# Mutating a minibinder against a bat MHC class I-like protein

An arginine projects from a helix of the target, an MHC class I-like antigen recognition-like domain-containing protein from Myotis bats. The 73-residue starting minibinder rests an alanine and an isoleucine against it.

Target (possibly a single domain): AKSLDYKFTVTPNGQPWCEIQGQVNGNTFLHYTCGSQEVKLFSVLDVNATQAWNQQRDTLQDVVEELKKTLLDIKAEITAPRGTGPLSLQSSMMCEQESNGRTGASWEFGLDGQISVHFDPRNGNWAVLHGEGRVLKQTLASDKDMTNLLARTSVGDCRKWLKEVL

Starting binder: SREELERELRELEAFRDELQRAFDALRRAARANAGTASEEEAERNRAERRKVAKQIGTVDLRIFFVEEEIAAL

Structure prediction before any mutation:
């Protein structure tokens, strides 16, 4: 079975202000940095990294832009940062082709590396994994453009990618 | 019935393909007019792309649920 994972890190005042990492079965085929717009493609068996990046580049960039808006909204709502450094938002998308032919998909989100929110794009359910995720989940779930983008990226694009190019 | 669900799936996938073509055309138009389009024209294109992308997301979720129902038969 094949799985495709995208990991996003957004740090609005950082250098780079975001990074995107793509993996197939745990092997990195893609690394992108937003400010410099540098893309690195790696050879992974049975993966057309160039085609994957070209097909999904605009969508992945939309994801990090929406995550940036989310993080800025959260900063405005919380006044006591948990850490001493710039606040960062992490997200991972996982999708896989299951043995019964179905496509599994999930999203996770966290602040400063602390994953605290889960989203099942297949049925639209949000879950808070621990209490620190309440504000993050509320902010993410209230953004309908975000919800549709998350679903399109994982249920739609990943479903097609797993069937057509991997 | 399985036949009804499979027909719905084919219809959803055909509609998804239409939406994808529309999205791709809007992206191509935005790229072709970069640097010459007014801000109003660029925003109209972005808004239309956002609308189509939202429709695609909704269709993809429905496809997922239909496939789940077929798998359960």
């Amino acid at each position: 079975a094949k799985s495709l994972d995208y990991k996003f890190t957004v740090t609005p005042n950082g250098q780079p202000w975001c990074e995107i990492q793509g993996q197939v079965n745990g092997n990195t085929f893609l690394h992108y940095t937003c400010g410099s717009q540098e893309v690195k493609l790696f050879s992974v068996l049975d993966v057309n990294a160039t085609q994957a990046w070209n097909q999904q580049r605009d969508t992945l960039q939309d994801v990090v832009e929406e995550l940036k808006k989310t993080l800025l909204d959260i900063k405005a709502e919380i006044t006591a940062p948990r850490g001493t450094g710039p606040l960062s938002l992490q997200s991972s998308m996982m999708c896989e082709q299951e043995s019964n032919g179905r496509t599994g998909a999930s999203w996770e989100f966290g602040l400063d590396g602390q994953i605290s929110v889960h989203f099942d794009p297949r049925n639209g359910n949000w879950a808070v994994l621990h209490g620190e995720g309440r504000v993050l989940k509320q902010t993410l779930a209230s953004d309908k453009d975000m919800t549709n983008l998350l679903a399109r990226t994982s249920v739609g694009d990943c479903r097609k990618w797993l069937k057509e190019v991997l | 019935s399985r036949e009804e669900l499979e027909r719905e799936l084919r219809e959803l996938e055909a509609f998804r393909d239409e939406l994808q073509r529309a999205f791709d055309a809007l992206r191509r138009a935005a790229r072709a007019n970069a640097g010459t389009a007014s801000e109003e024209e660029a925003e109209r294109n972005r808004a239309e792309r956002r609308k189509v992308a939202k429709q695609i997301g909704t269709v993809d979720l429905r496809i997922f649920f239909v496939e789940e129902e077929i798998a359960a038969l």

Structures and outcomes are computed rather than measured, with binding changes reflecting how a structure prediction model scores each interface. Every mutant is made from, and compared with, the best design so far, called the template.

## Arg27Glu and Glu67Asp

Binder Arg27 forms a salt bridge with target Asp58, as binder Glu67 does with target Arg159 and Lys163. What happens when one reverses charge and the other shortens?

Result: The mutant is predicted to bind far worse and has no reliable pose. Repulsion from Asp58 is plausible, though the mutations are not tested separately.

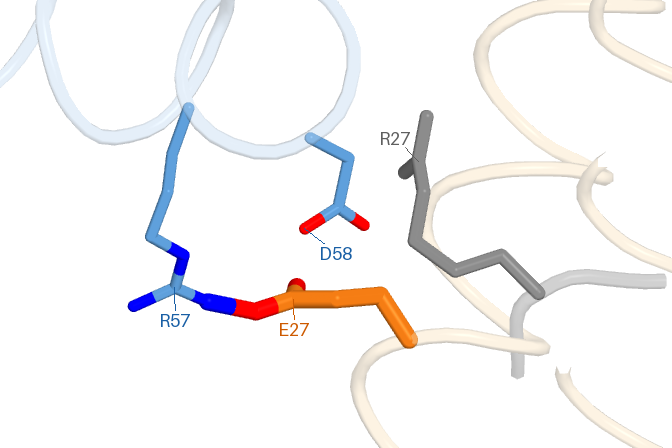
Arg27Glu near target Arg57 and Asp58, with the old side chain gray, the new orange and target residues blue. Each close-up shows one of several predicted models, with close polar atoms joined by dashes; a bond that most other predictions lack is treated as absent in the text.

## Glu68Gln

Binder Glu68 lies against target Arg102 in a salt bridge. How does a neutral amide compare?

Result: It scores below the template, and its placement is uncertain. This version of the binder may depend on that charge pair.

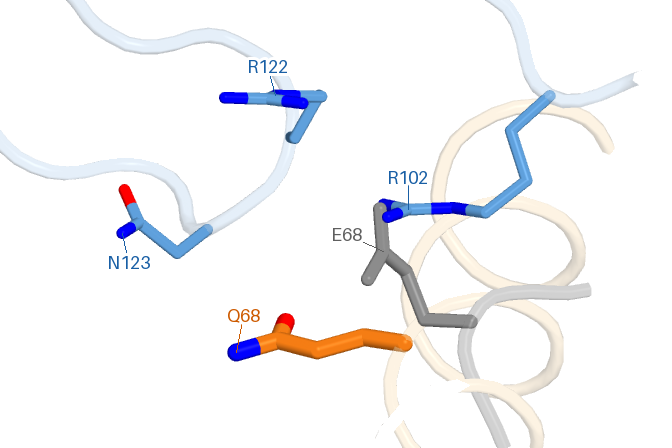
Glu68Gln with target Arg102, Arg122 and Asn123.

## Asp24Leu and Glu67Asp

Binder Asp24 has no consistent contact, while Glu67 pairs with target Arg159 and Lys163. What do leucine and a shorter acid do?

Result: The pair is predicted to bind better and becomes the template. The pose shifts: Leu24 grazes target Asp58, Asp67 keeps Arg159, and binder Glu13 picks up Lys163. Removing an acid near Asp58 may help, but neither mutation can be credited alone.

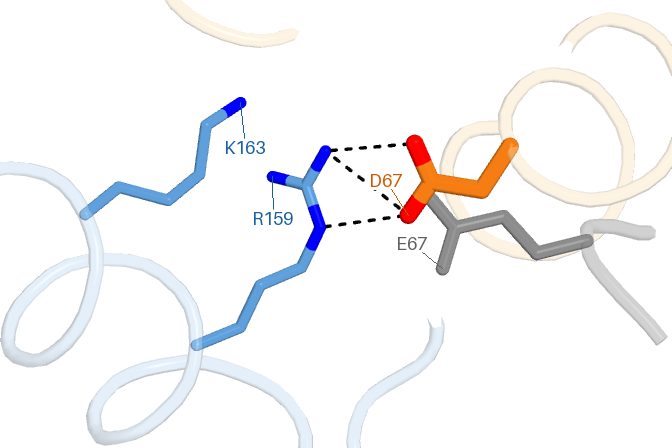
Glu67Asp with target Arg159 and Lys163.

## Asp17Glu and Arg31Tyr

Binder Asp17 now pairs with target Lys160, and binder Arg31 with target Glu65. How do a longer acid and an aromatic ring fare?

Result: They are far inferior by the score, with no dependable pose. Tyrosine cannot form a salt bridge, and the longer acid may also fit poorly.

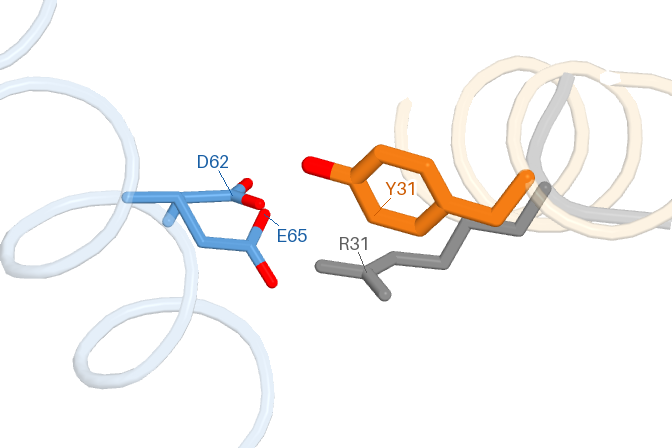
Arg31Tyr, overlaid on the template's pose, with target Asp62 and Glu65.

## Gly57Val

Binder Gly57, in the second helix, has no lasting target contact. What does a branched side chain change?

Result: Valine is predicted to be advantageous and is carried forward. It nestles against target Asn148 and Ala151, probably filling space that glycine leaves empty.

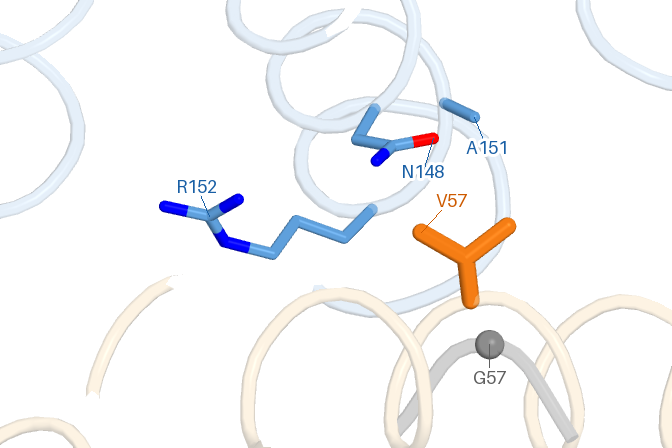
Gly57Val with target Asn148, Ala151 and Arg152.

## Arg50Phe and Val57Trp

Binder Arg50 forms a salt bridge with target Asp145, and Val57 touches target Asn148 and Ala151. What if both become aromatic?

Result: The mutant scores far below the template. Phe50 still touches Asp145, without the charge pairing. Trp57 also reaches target Arg152, which binder Phe23 no longer contacts. Crowding, the lost salt bridge or both could be responsible.

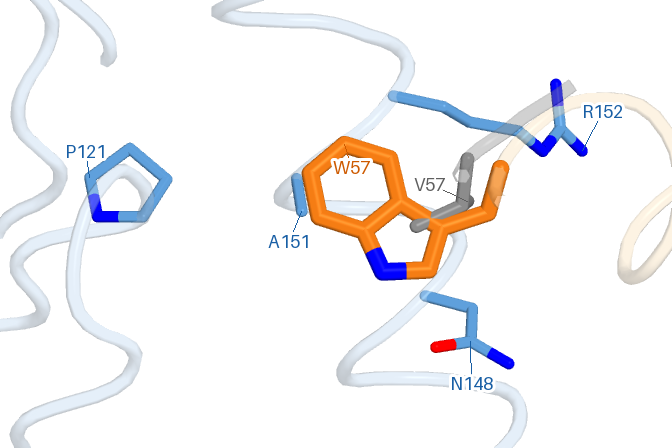
Val57Trp with target Pro121, Asn148, Ala151 and Arg152.

## Ala53Gly and Glu68Gln

Binder Ala53 brushes target Arg152, and Glu68 pairs with target Arg102. How do glycine and glutamine perform together?

Result: The combination is superior by the score, and both mutations stay. Gly53 still brushes Arg152, while Gln68 hydrogen-bonds to target Thr103. Glu68Gln scores poorly on the starting design, so its effect seems to depend on context, perhaps the shifted pose or Gly53.

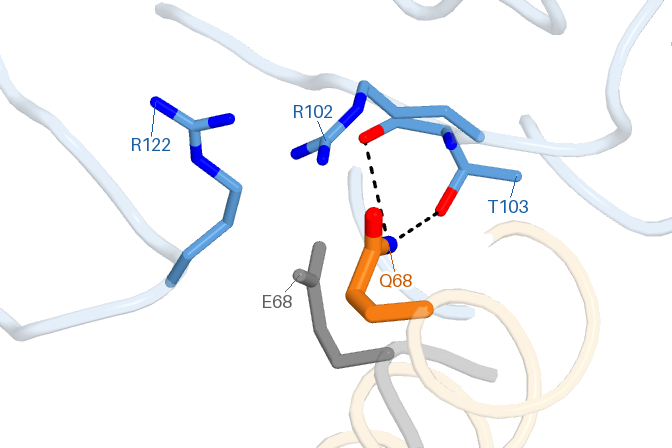
Glu68Gln with target Arg102, Thr103 and Arg122.

## Val57Ser and Leu61Tyr

Binder Val57 sits against target Asn148, Ala151 and Arg152, and binder Leu61 against target Arg122. What comes of hydroxyl-bearing replacements?

Result: Predicted binding is much worse. Neither new residue holds a steady contact, suggesting that aliphatic packing matters at one or both positions.

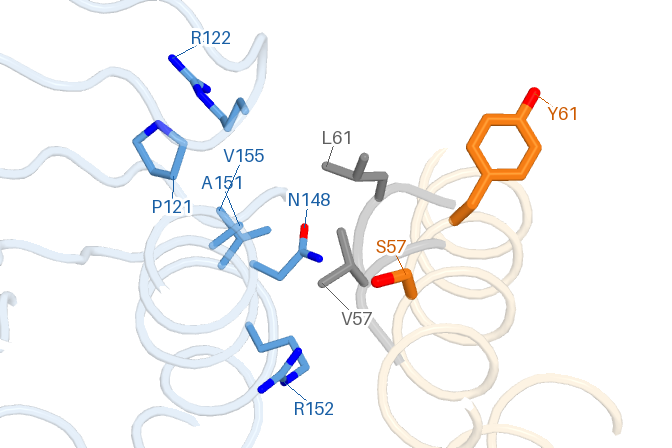
Val57Ser and Leu61Tyr with target Pro121, Arg122, Asn148, Ala151, Arg152 and Val155.

## Asp60Glu

Binder Asp60 rests on target Val155 and Gly156. What does an extra methylene do?

Result: It is predicted to be severely damaging, leaving no trustworthy pose. The charge is unchanged, so length is the likely problem: glycine lets the binder approach closely, which may leave little room.

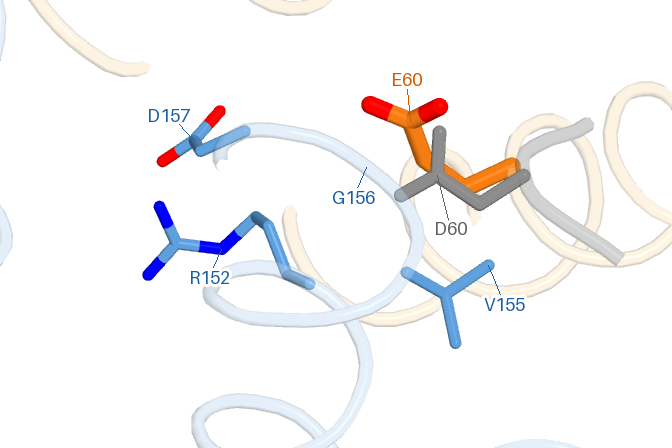
Asp60Glu with target Arg152, Val155, Gly156 and Asp157.

## Arg31Asn and Phe64Trp

Binder Arg31 pairs with target Asp62 and Glu65, while Phe64 leans on target Arg122. How do a short amide and a larger ring compare?

Result: The mutant is predicted to bind worse. Trp64 keeps Arg122 and hydrogen-bonds to the backbone of target Thr103, but Asn31 loses touch with the target. The lost salt bridges may outweigh any gain.

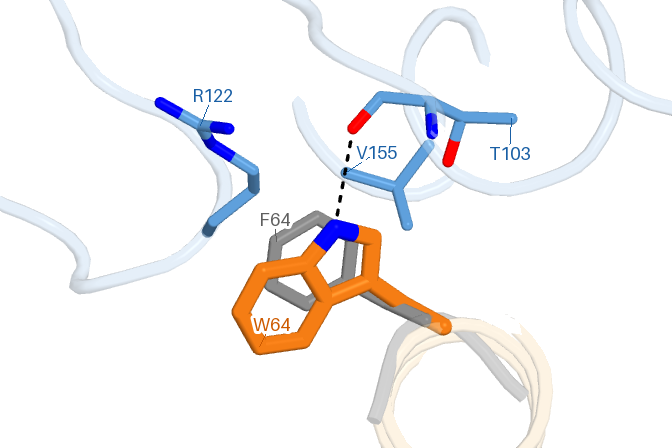
Phe64Trp with target Thr103, Arg122 and Val155.

## Arg27Met

Binder Arg27 packs and forms salt bridges with target Asp58 and Asp62, also hydrogen-bonding to the Asp58 backbone. What if it is long but uncharged?

Result: Methionine is inferior by the score. It preserves the packing but not the polar bonds, and binder Arg31 loses its salt bridges too. Although binder Arg28 picks up Asp58, this acidic patch appears to favor a positive charge at 27.

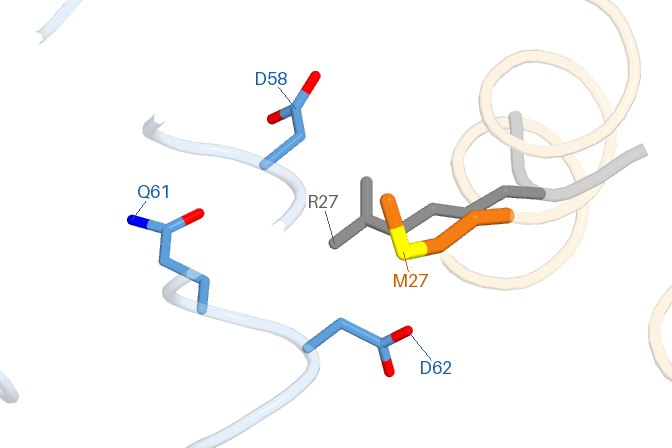
Arg27Met with target Asp58, Gln61 and Asp62.

## Gln20Lys and Phe65Glu

Binder Gln20 lightly touches target Thr59 and Asp157, and binder Phe65 now has no stable contact. What follows from charging both?

Result: The mutant scores above the template and replaces it. Lys20 hydrogen-bonds to Thr59 and forms a salt bridge with Asp157, while binder Glu65 makes no steady contact. Lysine offers the likelier explanation, though its effect is not isolated.

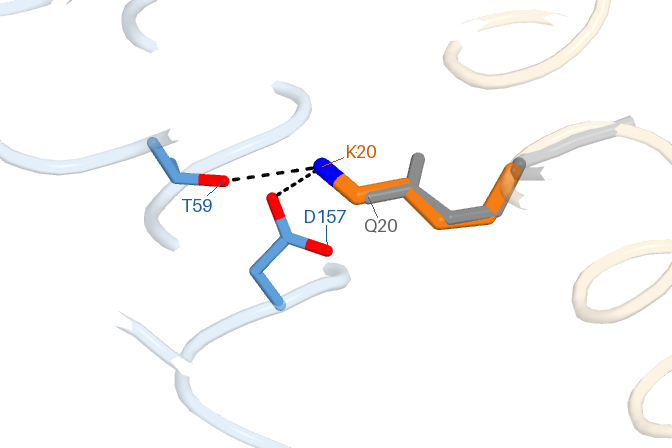
Gln20Lys with target Thr59 and Asp157.

## Ile56Leu

Binder Ile56 lies against target Arg152. Does moving its branch point matter?

Result: Leucine is predicted to be tolerated, scoring about level, and the template keeps isoleucine. Leu56 also touches Arg152, although binder Val57 no longer does. Either isomer seems able to cover the arginine.

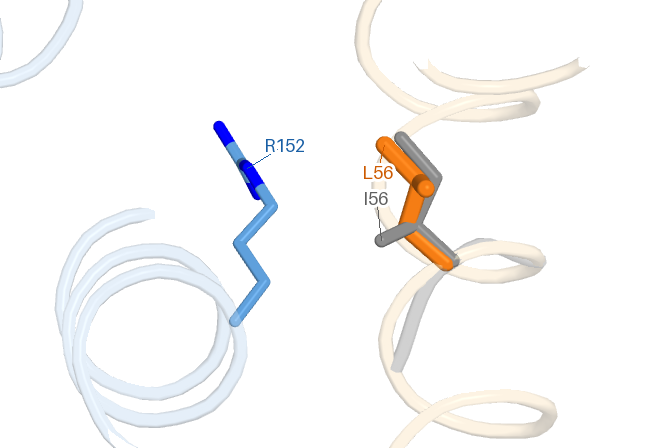
Ile56Leu with target Arg152.

## Val57Asp and Asp67Glu

Binder Val57 contacts target Asn148, Ala151 and Arg152, while Asp67 touches target Thr103 and pairs with Arg159. How do an acid at 57 and a longer one at 67 fare?

Result: The mutant is predicted to bind far worse. Asp57 gains a salt bridge to Arg152 but gives up valine's packing, and binder Arg16 and Phe23 lose their hold on Arg152. Glu67 keeps Arg159 but leaves Thr103. Burying a charge at 57 may be costly, though Glu67 could contribute.

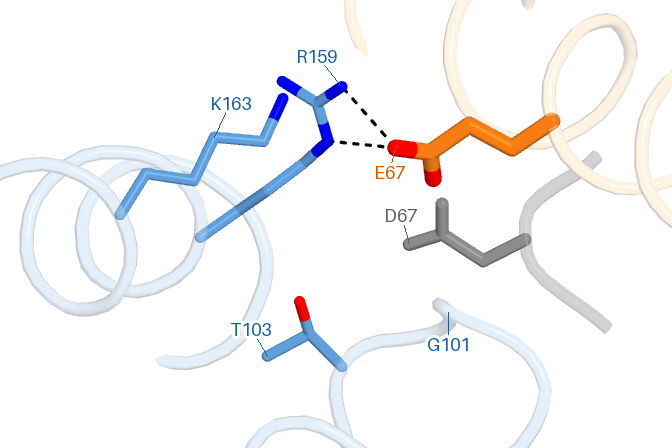
Asp67Glu with target Gly101, Thr103, Arg159 and Lys163.

## Glu13Tyr

Binder Glu13 forms salt bridges with target Arg159 and Lys163. What does tyrosine do in its place?

Result: The score falls far below the template's. Tyr13 packs against and hydrogen-bonds to Arg159, but binder Arg16 now sits near that like charge, and Val57 and Asp60 lose some packing. This basic patch probably needs the acid.

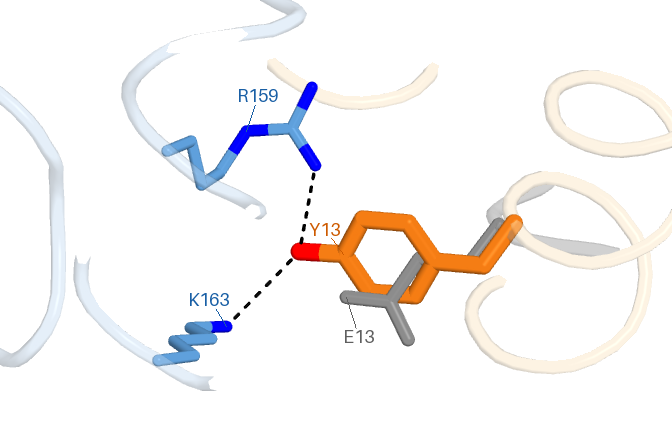
Glu13Tyr with target Arg159 and Lys163.

## Phe23Ala and Leu24Ala

Binder Phe23 presses on target Arg152, and Leu24 skims target Asp58. What happens when both are trimmed?

Result: The predicted damage is large. Neither alanine keeps a contact, and binder Val57 and Asp60 lose packing as well. Losing the ring is the likelier cause, although leucine may share the blame.

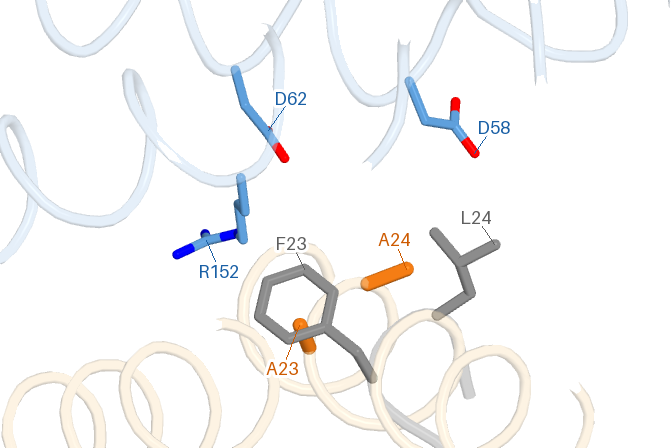
Phe23Ala and Leu24Ala with target Asp58, Asp62 and Arg152.

## What the predictions favor

The best design carries Gln20Lys, Asp24Leu, Ala53Gly, Gly57Val, Phe65Glu, Glu67Asp and Glu68Gln. It scores far above the start, with a confidently predicted interface.

Final binder: SREELERELRELEAFRDELKRAFLALRRAARANAGTASEEEAERNRAERRKVGKQIVTVDLRIFEVDQEIAAL

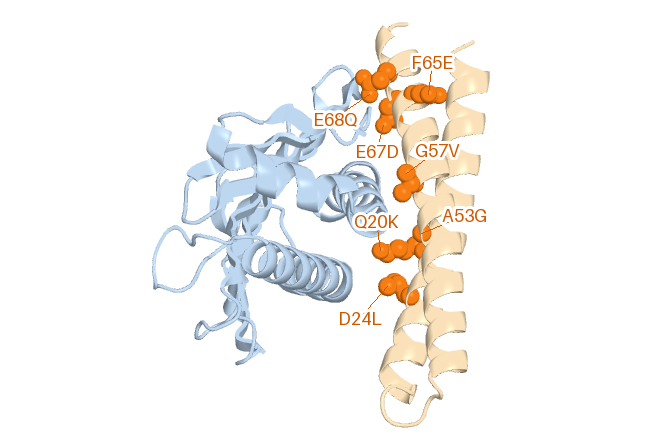
The final complex, with the target pale blue, the binder pale orange and side chains that differ from the start as orange spheres.

At the center, the predictions favor nonpolar packing around target Arg152, supplied by binder Phe23, isoleucine or leucine at 56, and Val57. Binder Asp60 stays short against target Val155 and Gly156, while Leu61 and Phe64 cover target Arg122.

Around this center, they favor complementary charges. Binder Arg27 and Arg31 meet target Asp58, Asp62 and Glu65. Binder Arg16 and Lys20 meet target Asp157, and Arg50 meets target Asp145. Binder acids at 13, 17 and 67 face target Arg159, Lys160 and Lys163. In the final pose, binder Gln68 hydrogen-bonds to target Thr103.

The clearest things to avoid are lengthening binder residue 60 and removing the charge at 13 or 27. Paired mutations also argue, less directly, against trimming Phe23, replacing Arg31, or putting a bulky, polar or charged side chain at 57.